Student: The target is a KTSC domain-containing protein from Aeromonas, and the site spans strands and loops rich in acidic and aromatic residues.

Target: MTTENHIEEQGECLCTLAPAGTAGLEGYVEGEKYQYQRMSHDKHGKPYYRMFPSDEWPDYYETCGVSDFNRHFKAVDKESKA

Starting antibody Fv: VH: QVQLVQSGAEVKKPGSSVKVSCKASGGTSDSHGISWVRQAPGQGLEWMGWINLKNGKTNYAQKFQGRVIITADESSNTAYMELNSLKSEDTAVYYCAKLVQEPVYYDGYYYTELEYIWGQGTMVTVSS VL: DIVLTQTPLSLPVSLGDQASISCRSSQSVVSGKNLSLFHWYLQKPGQSPKLLIYKISNRASGVPDRFSGSGSGTDFTLKISRVEAEDLGVYFCSQISGGYLWTFGAGTKLELK

Predicted structure:
């Protein structure tokens, strides 16, 4: 197990419930697909997600916790890296 | 903290080329993109193009297509902008700029702090 | 493609005044599926531009709460509730759309009367 933060899983997810700006998540449309990365841990040891709302600016992402991800998204095409 | 350091000022003759470097250092960022933006004296900002430092993918403003070449050296975390067939109208300060994103945990929620970091600018003067 | 038109181009103020700067786009600003990458920058004399407001209304790190951004579609506004000396300079709006196209408004110079 590495002590460095790394991508555990990445791929495509479906937005099942638009977050409507909750927790800084905006630009996501219910029924649309997005790229995501699950990160191994923050500085408190908790996993979190990077969400990519725009294909047109691919280096821009937004961050959410695991429960917010599960509330609003469902992984549909994923690839484990860890 | 991420810093962008550009190469020094240049004086060029019309018809020649200039290549400006932009080295990214410090901090951590999973963003790989570098944009180039220029500003003629007393004028506004003009975007020239963008490169992904990791995979070399580029996108250019239509005005500069065919005259600008943006390249990258991933090992040194450096982007380059080369502008060919220089004219007096190309006299400007040339900036590189980079998006930096940091996850922050507030009150039970994650938040992303966003910043654009700009290089110090490189003055390119085109005169006969 | 998208043209951003700022008004006014020059805004003389006294310190403590409220200031309002408008930016209008020639087309609705949308990037990706439903995201507006519309930003405001401040450039002080002799300095590089600095990000002030991103995604219409979010303040960048270290930006005081006297700055606020608003708007939608084609009409965007930057407001400063009480102008301070460090706020003087040129303000630019910008947008990113249509295949990584980044465009800027012409700038609004905030200056003392």
């Amino acid at each position: 197990m590495t002590t460095e933060n790394h991508i555990e899983e990445q791929g495509e997810c479906l937005c099942t419930l638009a977050p409507a700006g909750t927790a800084g998540l905006e630009g996501y449309v219910e029924g649309e697909k997005y790229q995501y990365q699950r990160m191994s841990h923050d500085k408190h040891g908790k996993p979190y997600y990077r969400m990519f709302p725009s294909d047109e600016w691919p280096d821009y992402y937004e961050t959410c916790g695991v429960s917010d991800f599960n509330r609003h998204f469902k992984a549909v095409d994923k690839e484990s890296k860890a | 903290q991420v810093q962008l350091v550009q190469s020094g000022a240049e004086v060029k003759k019309p018809g020649s080329s200039v290549k400006v470097s932009c080295k990214a250092s410090g901090g951590t960022s999973d963003s790989h993109g570098i944009s180039w933006v220029r500003q003629a004296p007393g004028q506004g900002l003009e975007w020239m193009g963008w490169i992904n430092l990791k995979n070399g993918k580029t996108n250019y403003a239509q005005k500069f297509q065919g005259r600008v070449i943006i390249t990258a050296d991933e090992s040194s975390n450096t982007a380059y902008m080369e502008l060919n067939s220089l004219k007096s109208e190309d006299t400007a300060v040339y900036y590189c700029a980079k998006l930096v994103q940091e996850p922050v945990y507030y009150d039970g929620y994650y938040y992303t702090e966003l910043e654009y970091i700009w290089g110090q600018g490189t003055m390119v003067t085109v005169s006969s | 493609d998208i043209v951003l038109t700022q008004t006014p181009l020059s805004l003389p103020v006294s310190l403590g005044d409220q200031a309002s700067i408008s930016c209008r786009s020639s087309q609705s600003v949308v990037s990706g599926k439903n995201l507006s990458l519309f930003h405001w920058y401040l450039q002080k004399p002799g300095q590089s531009p600095k990000l002030l407001i991103y995604k219409i209304s979010n303040r960048a790190s270290g930006v005081p709460d006297r700055f606020s951004g608003s708007g939608s579609g084609t009409d965007f506004t930057l407001k400063i509730s009480r102008v301070e000396a460090e706020d003087l300079g040129v303000y630019f709006c910008s947008q990113i759309s249509g295949g990584y196209l980044w465009t800027f408004g012409a700038g609004t110079k905030l200056e003392l009367k």

Tutor: All structures and outcomes here are predictions, untested by experiment. H: and L: mark the antibody's heavy and light chains, each numbered sequentially; unprefixed residues are the target's. Each step starts from the best design so far, the reference, and is compared with it. Only improvements are carried forward.

Student: What does L:S31P do?

Tutor: The modelled interface improves, giving a new reference. In CDR-L1, serine's hydrogen bonds to Ser54 and Glu56 give way to proline resting against Glu26 and Gly27, while L:Leu35 gains contact with Trp57. Proline's rigidity may help position the loop.

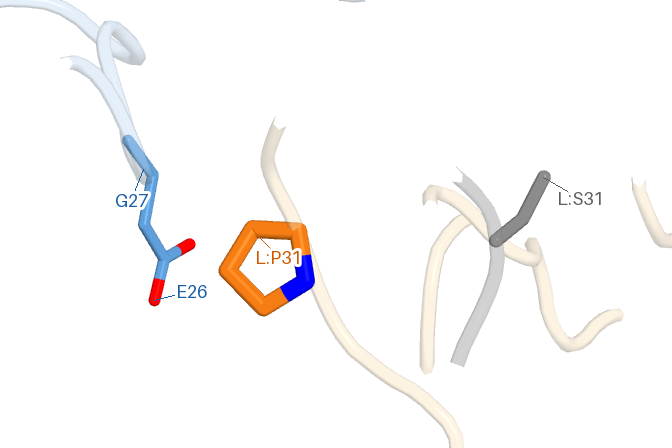
L:S31P beside Glu26 and Gly27, with the old side chain gray, the new orange and target residues blue. These views use one predicted model apiece and draw its polar contacts as dashes; some don't hold up in repeat predictions, and the text doesn't count them.

Student: And H:E102G, in CDR-H3?

Tutor: Predicted affinity is essentially unchanged, so the reference stays. The glutamate has no lasting target contact, and glycine only grazes Tyr61.

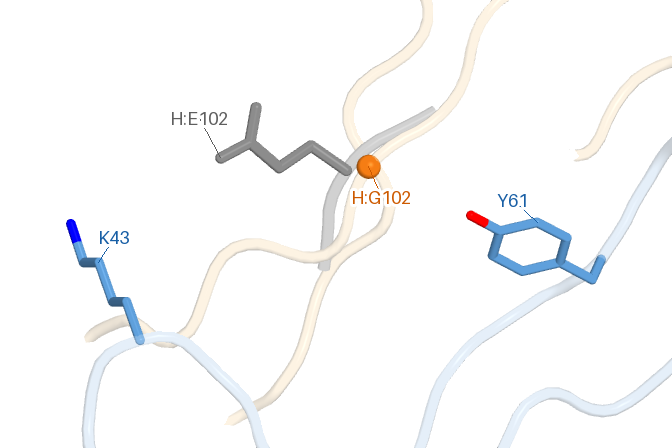
H:E102G with Lys43 and Tyr61.

Student: What about H:H32Y, H:N55D and H:D107G together?

Tutor: They are expected to enhance affinity, and all are kept. The contacts don't explain why: H:Tyr32 in CDR-H1 retains histidine's backbone hydrogen bond to Asp59, the other two positions, in CDR-H2 and CDR-H3, never steadily engage the target, and L:Tyr100 loses its packing against Trp57 and Pro58.

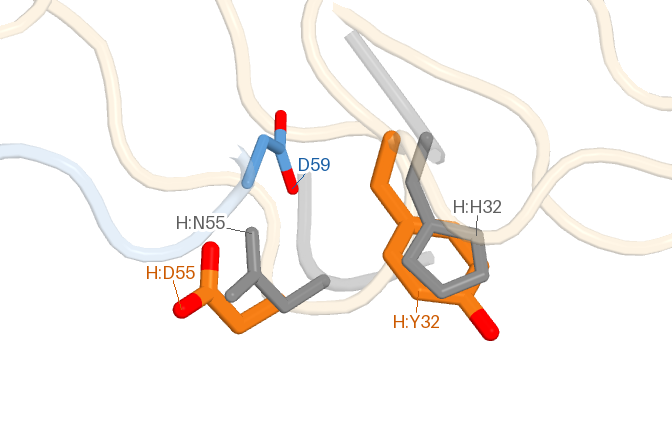
H:H32Y and H:N55D with Asp59.

Student: How do H:Y105D, L:P31Q and L:L35I fare?

Tutor: The modelled interface deteriorates sharply. In CDR-H3, H:Asp105 sits near Asp42, where like charges may repel. L:Gln31 gives up proline's contacts, and L:Ile35 meets Pro53 instead of Trp57 and Tyr60. Any of these could contribute.

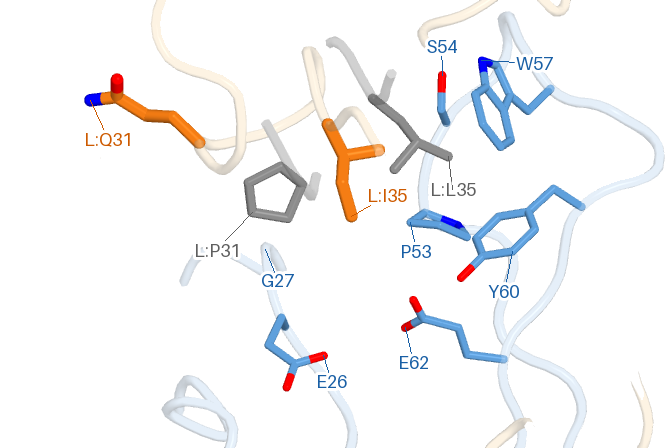
L:L35I and L:P31Q with Glu26, Gly27, Pro53, Trp57 and Tyr60.

Student: And L:V30Q?

Tutor: It makes little predicted difference and is set aside. Neither residue at this CDR-L1 position holds on to the target, although L:Lys33 loses a salt bridge to Glu32.

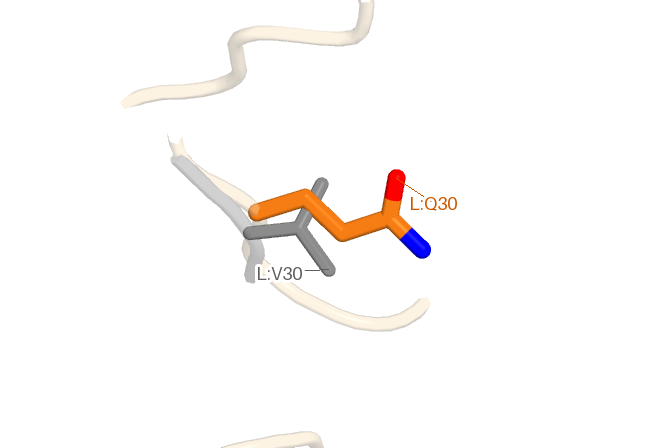
L:V30Q, with no target residue close enough to draw.

Student: What happens with H:S31E, H:Y111L and L:G98A?

Tutor: This set is expected to reduce affinity. L:Ala98 in CDR-L3 fits closer to Glu56 and Trp57, but H:Leu111 loses a faint contact with Thr63, and CDR-H1 loses its salt bridge to Arg50 and backbone bonds to Asp59. Perhaps H:Glu31 is unwelcome beside that acid, where the small serine fits.

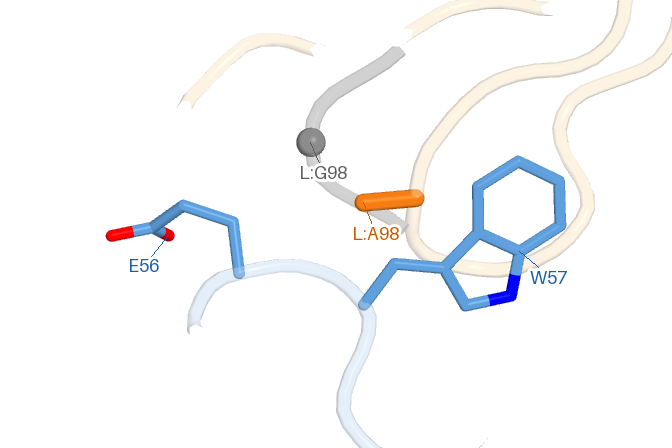
L:G98A with Glu56 and Trp57.

Student: What about H:Q101S alone?

Tutor: The modelled interface deteriorates. Glutamine reaches from CDR-H3 to hydrogen-bond with the backbones of Asp59 and Tyr61. Serine still engages Tyr61 but seems too short to span both.

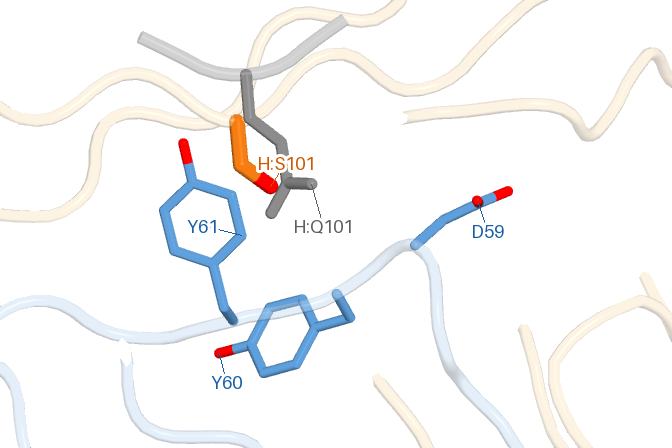
H:Q101S with Asp59, Tyr60 and Tyr61.

Student: And H:Y110F with L:L35S and L:K55S?

Tutor: Together they are expected to reduce affinity greatly. They remove the H:Tyr110 hydroxyl, a likely partner for Asp42, the leucine against Trp57 and Tyr60, and the CDR-L2 lysine bonded to Tyr60. The antibody cannot be placed reliably, so its new contacts are unknown.

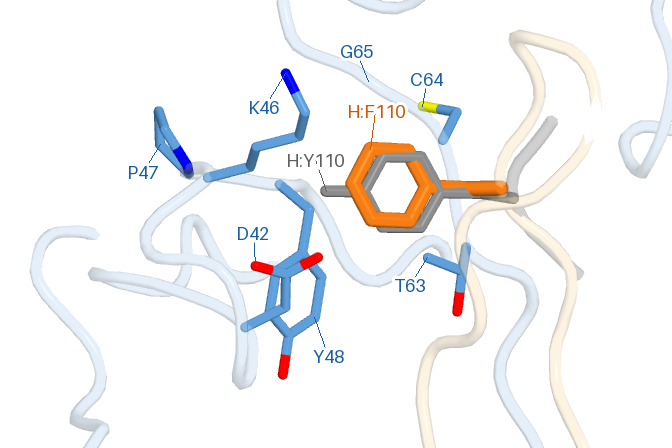
H:Y110F with Asp42, Tyr48, Thr63, Cys64 and Gly65.

Student: What comes of L:L35I, L:L37F and L:G98E?

Tutor: The modelled interface deteriorates markedly. L:Phe37 keeps leucine's partners, Trp57 and Tyr60, but L:Ile35 leaves Tyr60 for Pro53 and Ser54, and L:Pro31 loses its packing. L:Glu98 gains a hydrogen bond to Ser54 while bringing negative charge against Glu56. Either a disturbed CDR-L1 or repulsion could be responsible.

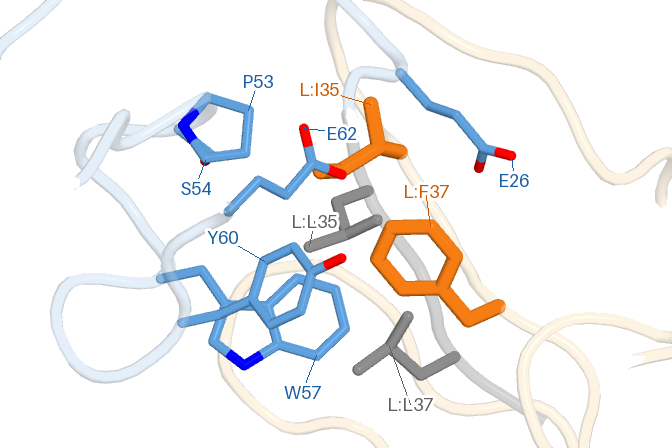
L:L35I and L:L37F with Pro53, Ser54, Trp57 and Tyr60.

Student: How about L:K33S?

Tutor: That replacement is expected to reduce affinity. This CDR-L1 lysine lies along Glu32 and Tyr34, pairs with Glu32's charge and hydrogen-bonds to the backbone of the target's Lys33. Serine preserves only a backbone bond to Ser54, suggesting that length and charge matter.

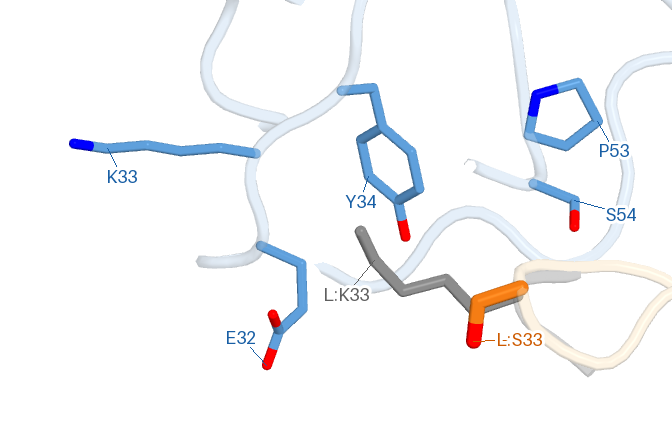
L:K33S with the target's Glu32, Lys33, Tyr34 and Ser54.

Student: And H:E115D, L:V30Q and L:L101R?

Tutor: The modelled interface improves, and this becomes the reference. None of these positions steadily touches the target, before or after. In CDR-L3, however, L:Gly99 gains a backbone bond to Glu56 and L:Tyr100 regains Trp57 and Pro58, so the benefit may come indirectly through loop shape.

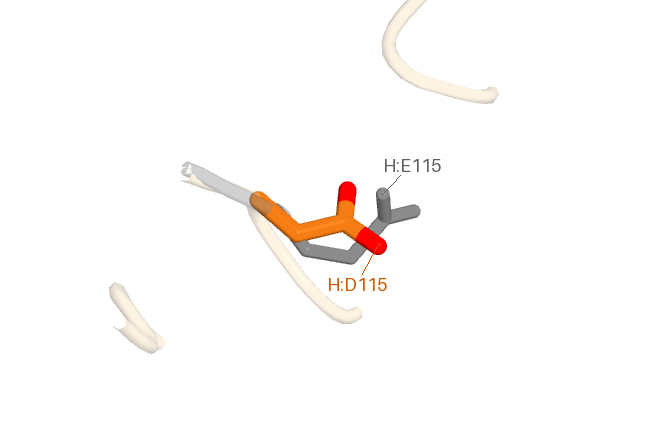
H:E115D, with no target residue near enough to show.

Student: What does H:Y110N do?

Tutor: It is expected to reduce affinity. This CDR-H3 tyrosine hydrogen-bonds to Asp42 and covers Tyr48, Thr63, Cys64 and Gly65. Asparagine retains only Cys64, probably for want of the broad ring.

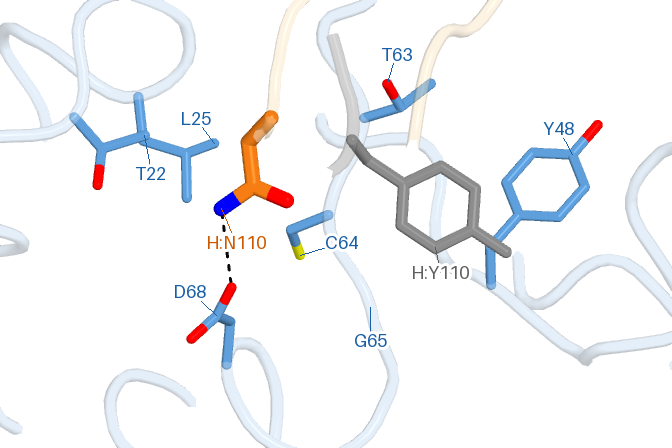
H:Y110N with Tyr48, Thr63, Cys64 and Gly65.

Student: And L:S97G, in CDR-L3?

Tutor: The modelled interface holds about level, leaving the reference in place. Serine and glycine both merely brush Trp57, so the side chain appears to contribute little.

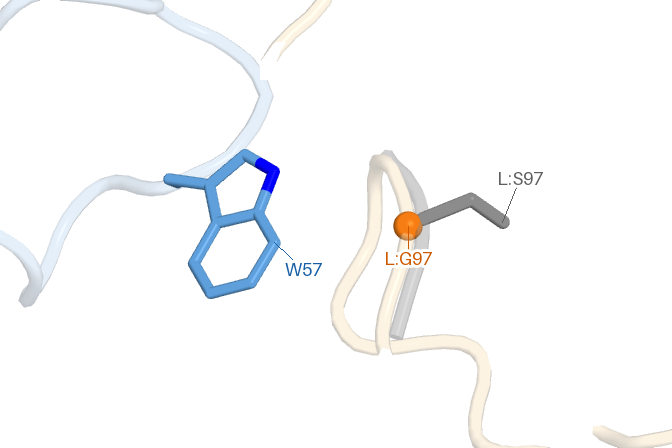
L:S97G with Trp57.

Student: What about H:Y105D, L:L35I and L:Y100F?

Tutor: The modelled interface deteriorates severely, and the antibody shifts. H:Asp105 gains a salt bridge to Lys46, but L:Ile35 again leaves Tyr60, and L:Phe100 lacks tyrosine's hydrogen bonds to the Asp59 and Tyr60 backbones. Heavy-chain bonds to Asp59 disappear too. No single cause can be separated out.

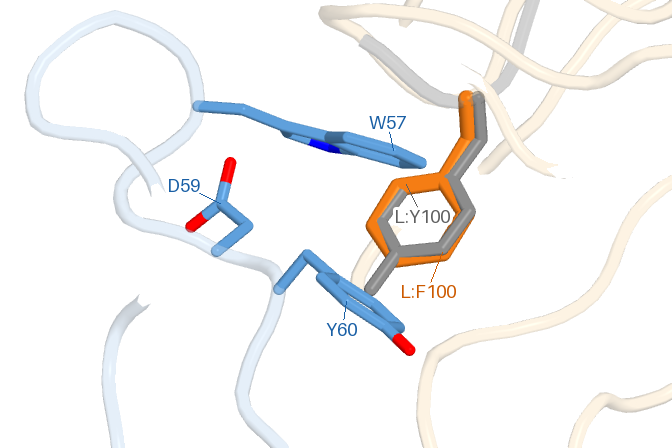
L:Y100F with Trp57, Asp59 and Tyr60.

Student: And H:T112K?

Tutor: It is expected to reduce affinity substantially. This CDR-H3 threonine hydrogen-bonds to both the side chain and the backbone of Thr63. Lysine reaches Tyr60 and Tyr61 instead, and H:Pro103 comes away from Tyr48. A short hydroxyl side chain seems to match the spacing here.

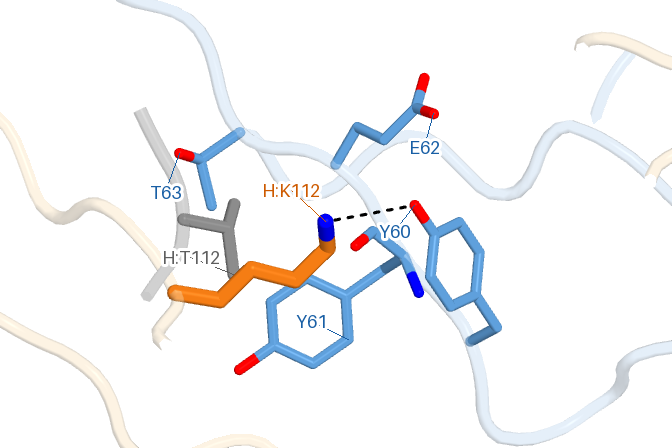
H:T112K with Tyr60, Tyr61, Glu62 and Thr63.

Student: How do H:S31V, H:T112R and L:G98E fare?

Tutor: With these, the modelled interface deteriorates greatly. H:Val31 loosens serine's contact with Asp59, H:Arg112 gives up both bonds to Thr63, and L:Glu98 presses its charge against Glu56. The arginine may be too long, like lysine, though all three could share the blame.

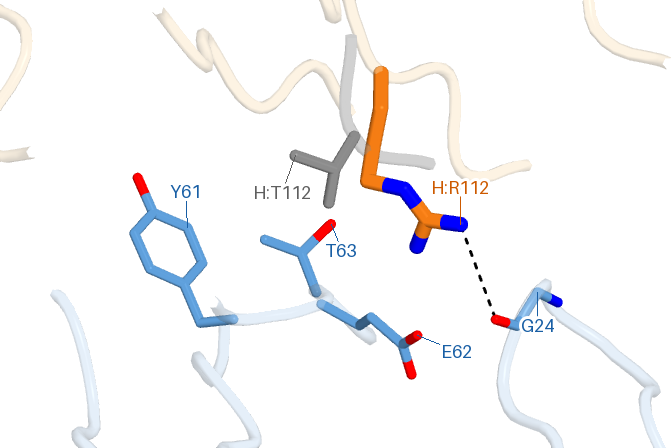
H:T112R with Tyr61, Glu62 and Thr63.

Student: What happens with H:Y32N, H:G33N and H:Y110R?

Tutor: They are expected to reduce affinity sharply. In CDR-H1, H:Asn32 keeps its backbone bond to Asp59, but H:Asn33 loses the one glycine makes, perhaps for lack of room. H:Arg110 only skims Ala23 and Thr63, so the loss of the ring's broad contact probably contributes too.

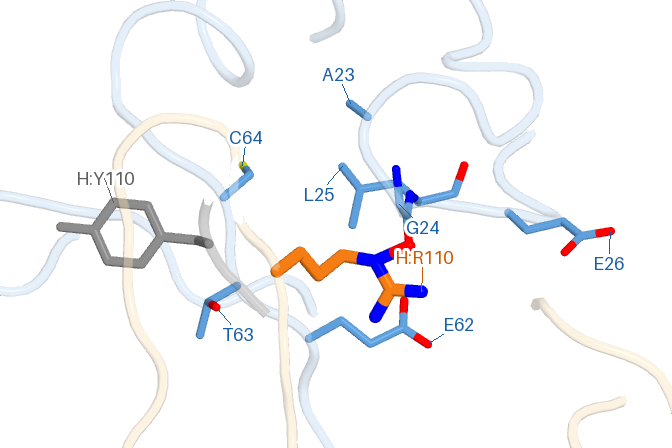
H:Y110R with Ala23, Glu62, Thr63 and Cys64.

Student: Which design comes out best?

Tutor: The one carrying L:S31P, H:H32Y, H:N55D, H:D107G, H:E115D, L:V30Q and L:L101R. Its modelled interface improves greatly on the starting one and is predicted with confidence.

Final antibody Fv: VH: QVQLVQSGAEVKKPGSSVKVSCKASGGTSDSYGISWVRQAPGQGLEWMGWINLKDGKTNYAQKFQGRVIITADESSNTAYMELNSLKSEDTAVYYCAKLVQEPVYYGGYYYTELDYIWGQGTMVTVSS VL: DIVLTQTPLSLPVSLGDQASISCRSSQSVQPGKNLSLFHWYLQKPGQSPKLLIYKISNRASGVPDRFSGSGSGTDFTLKISRVEAEDLGVYFCSQISGGYRWTFGAGTKLELK

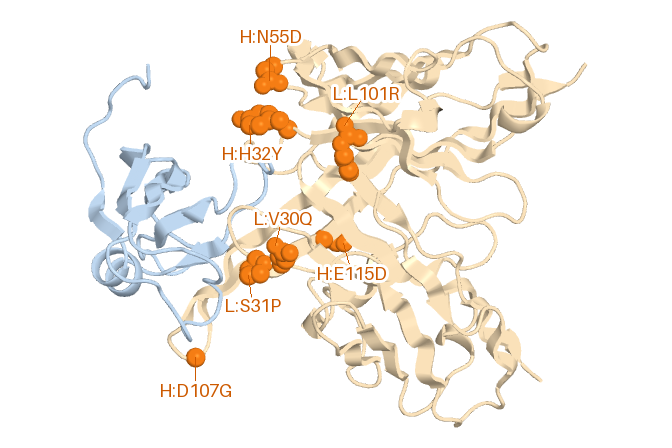
The final complex, with the target pale blue, the antibody pale orange and side chains that differ from the start as orange spheres.

Student: So what does this target want from a binder?

Tutor: In CDR-H3, the predictions favor a broad aromatic ring at H:Tyr110, a short hydroxyl at H:Thr112 for Thr63, and an amide at H:Gln101 long enough to span the Asp59 and Tyr61 backbones. In CDR-L1 they favor rigid L:Pro31 against Glu26 and Gly27, and long, positive L:Lys33 beside Glu32. Single replacements support each of these.

Less certainly, because the evidence comes from combined replacements, they favor L:Leu35 against Trp57 and Tyr60, the hydroxyl of L:Tyr100, and small H:Ser31 and H:Gly33 beside Asp59. They argue against long basic side chains in place of H:Thr112 and against losing the H:Tyr110 ring, and more tentatively against isoleucine in place of L:Leu35 or new acids facing Glu56 and Asp59.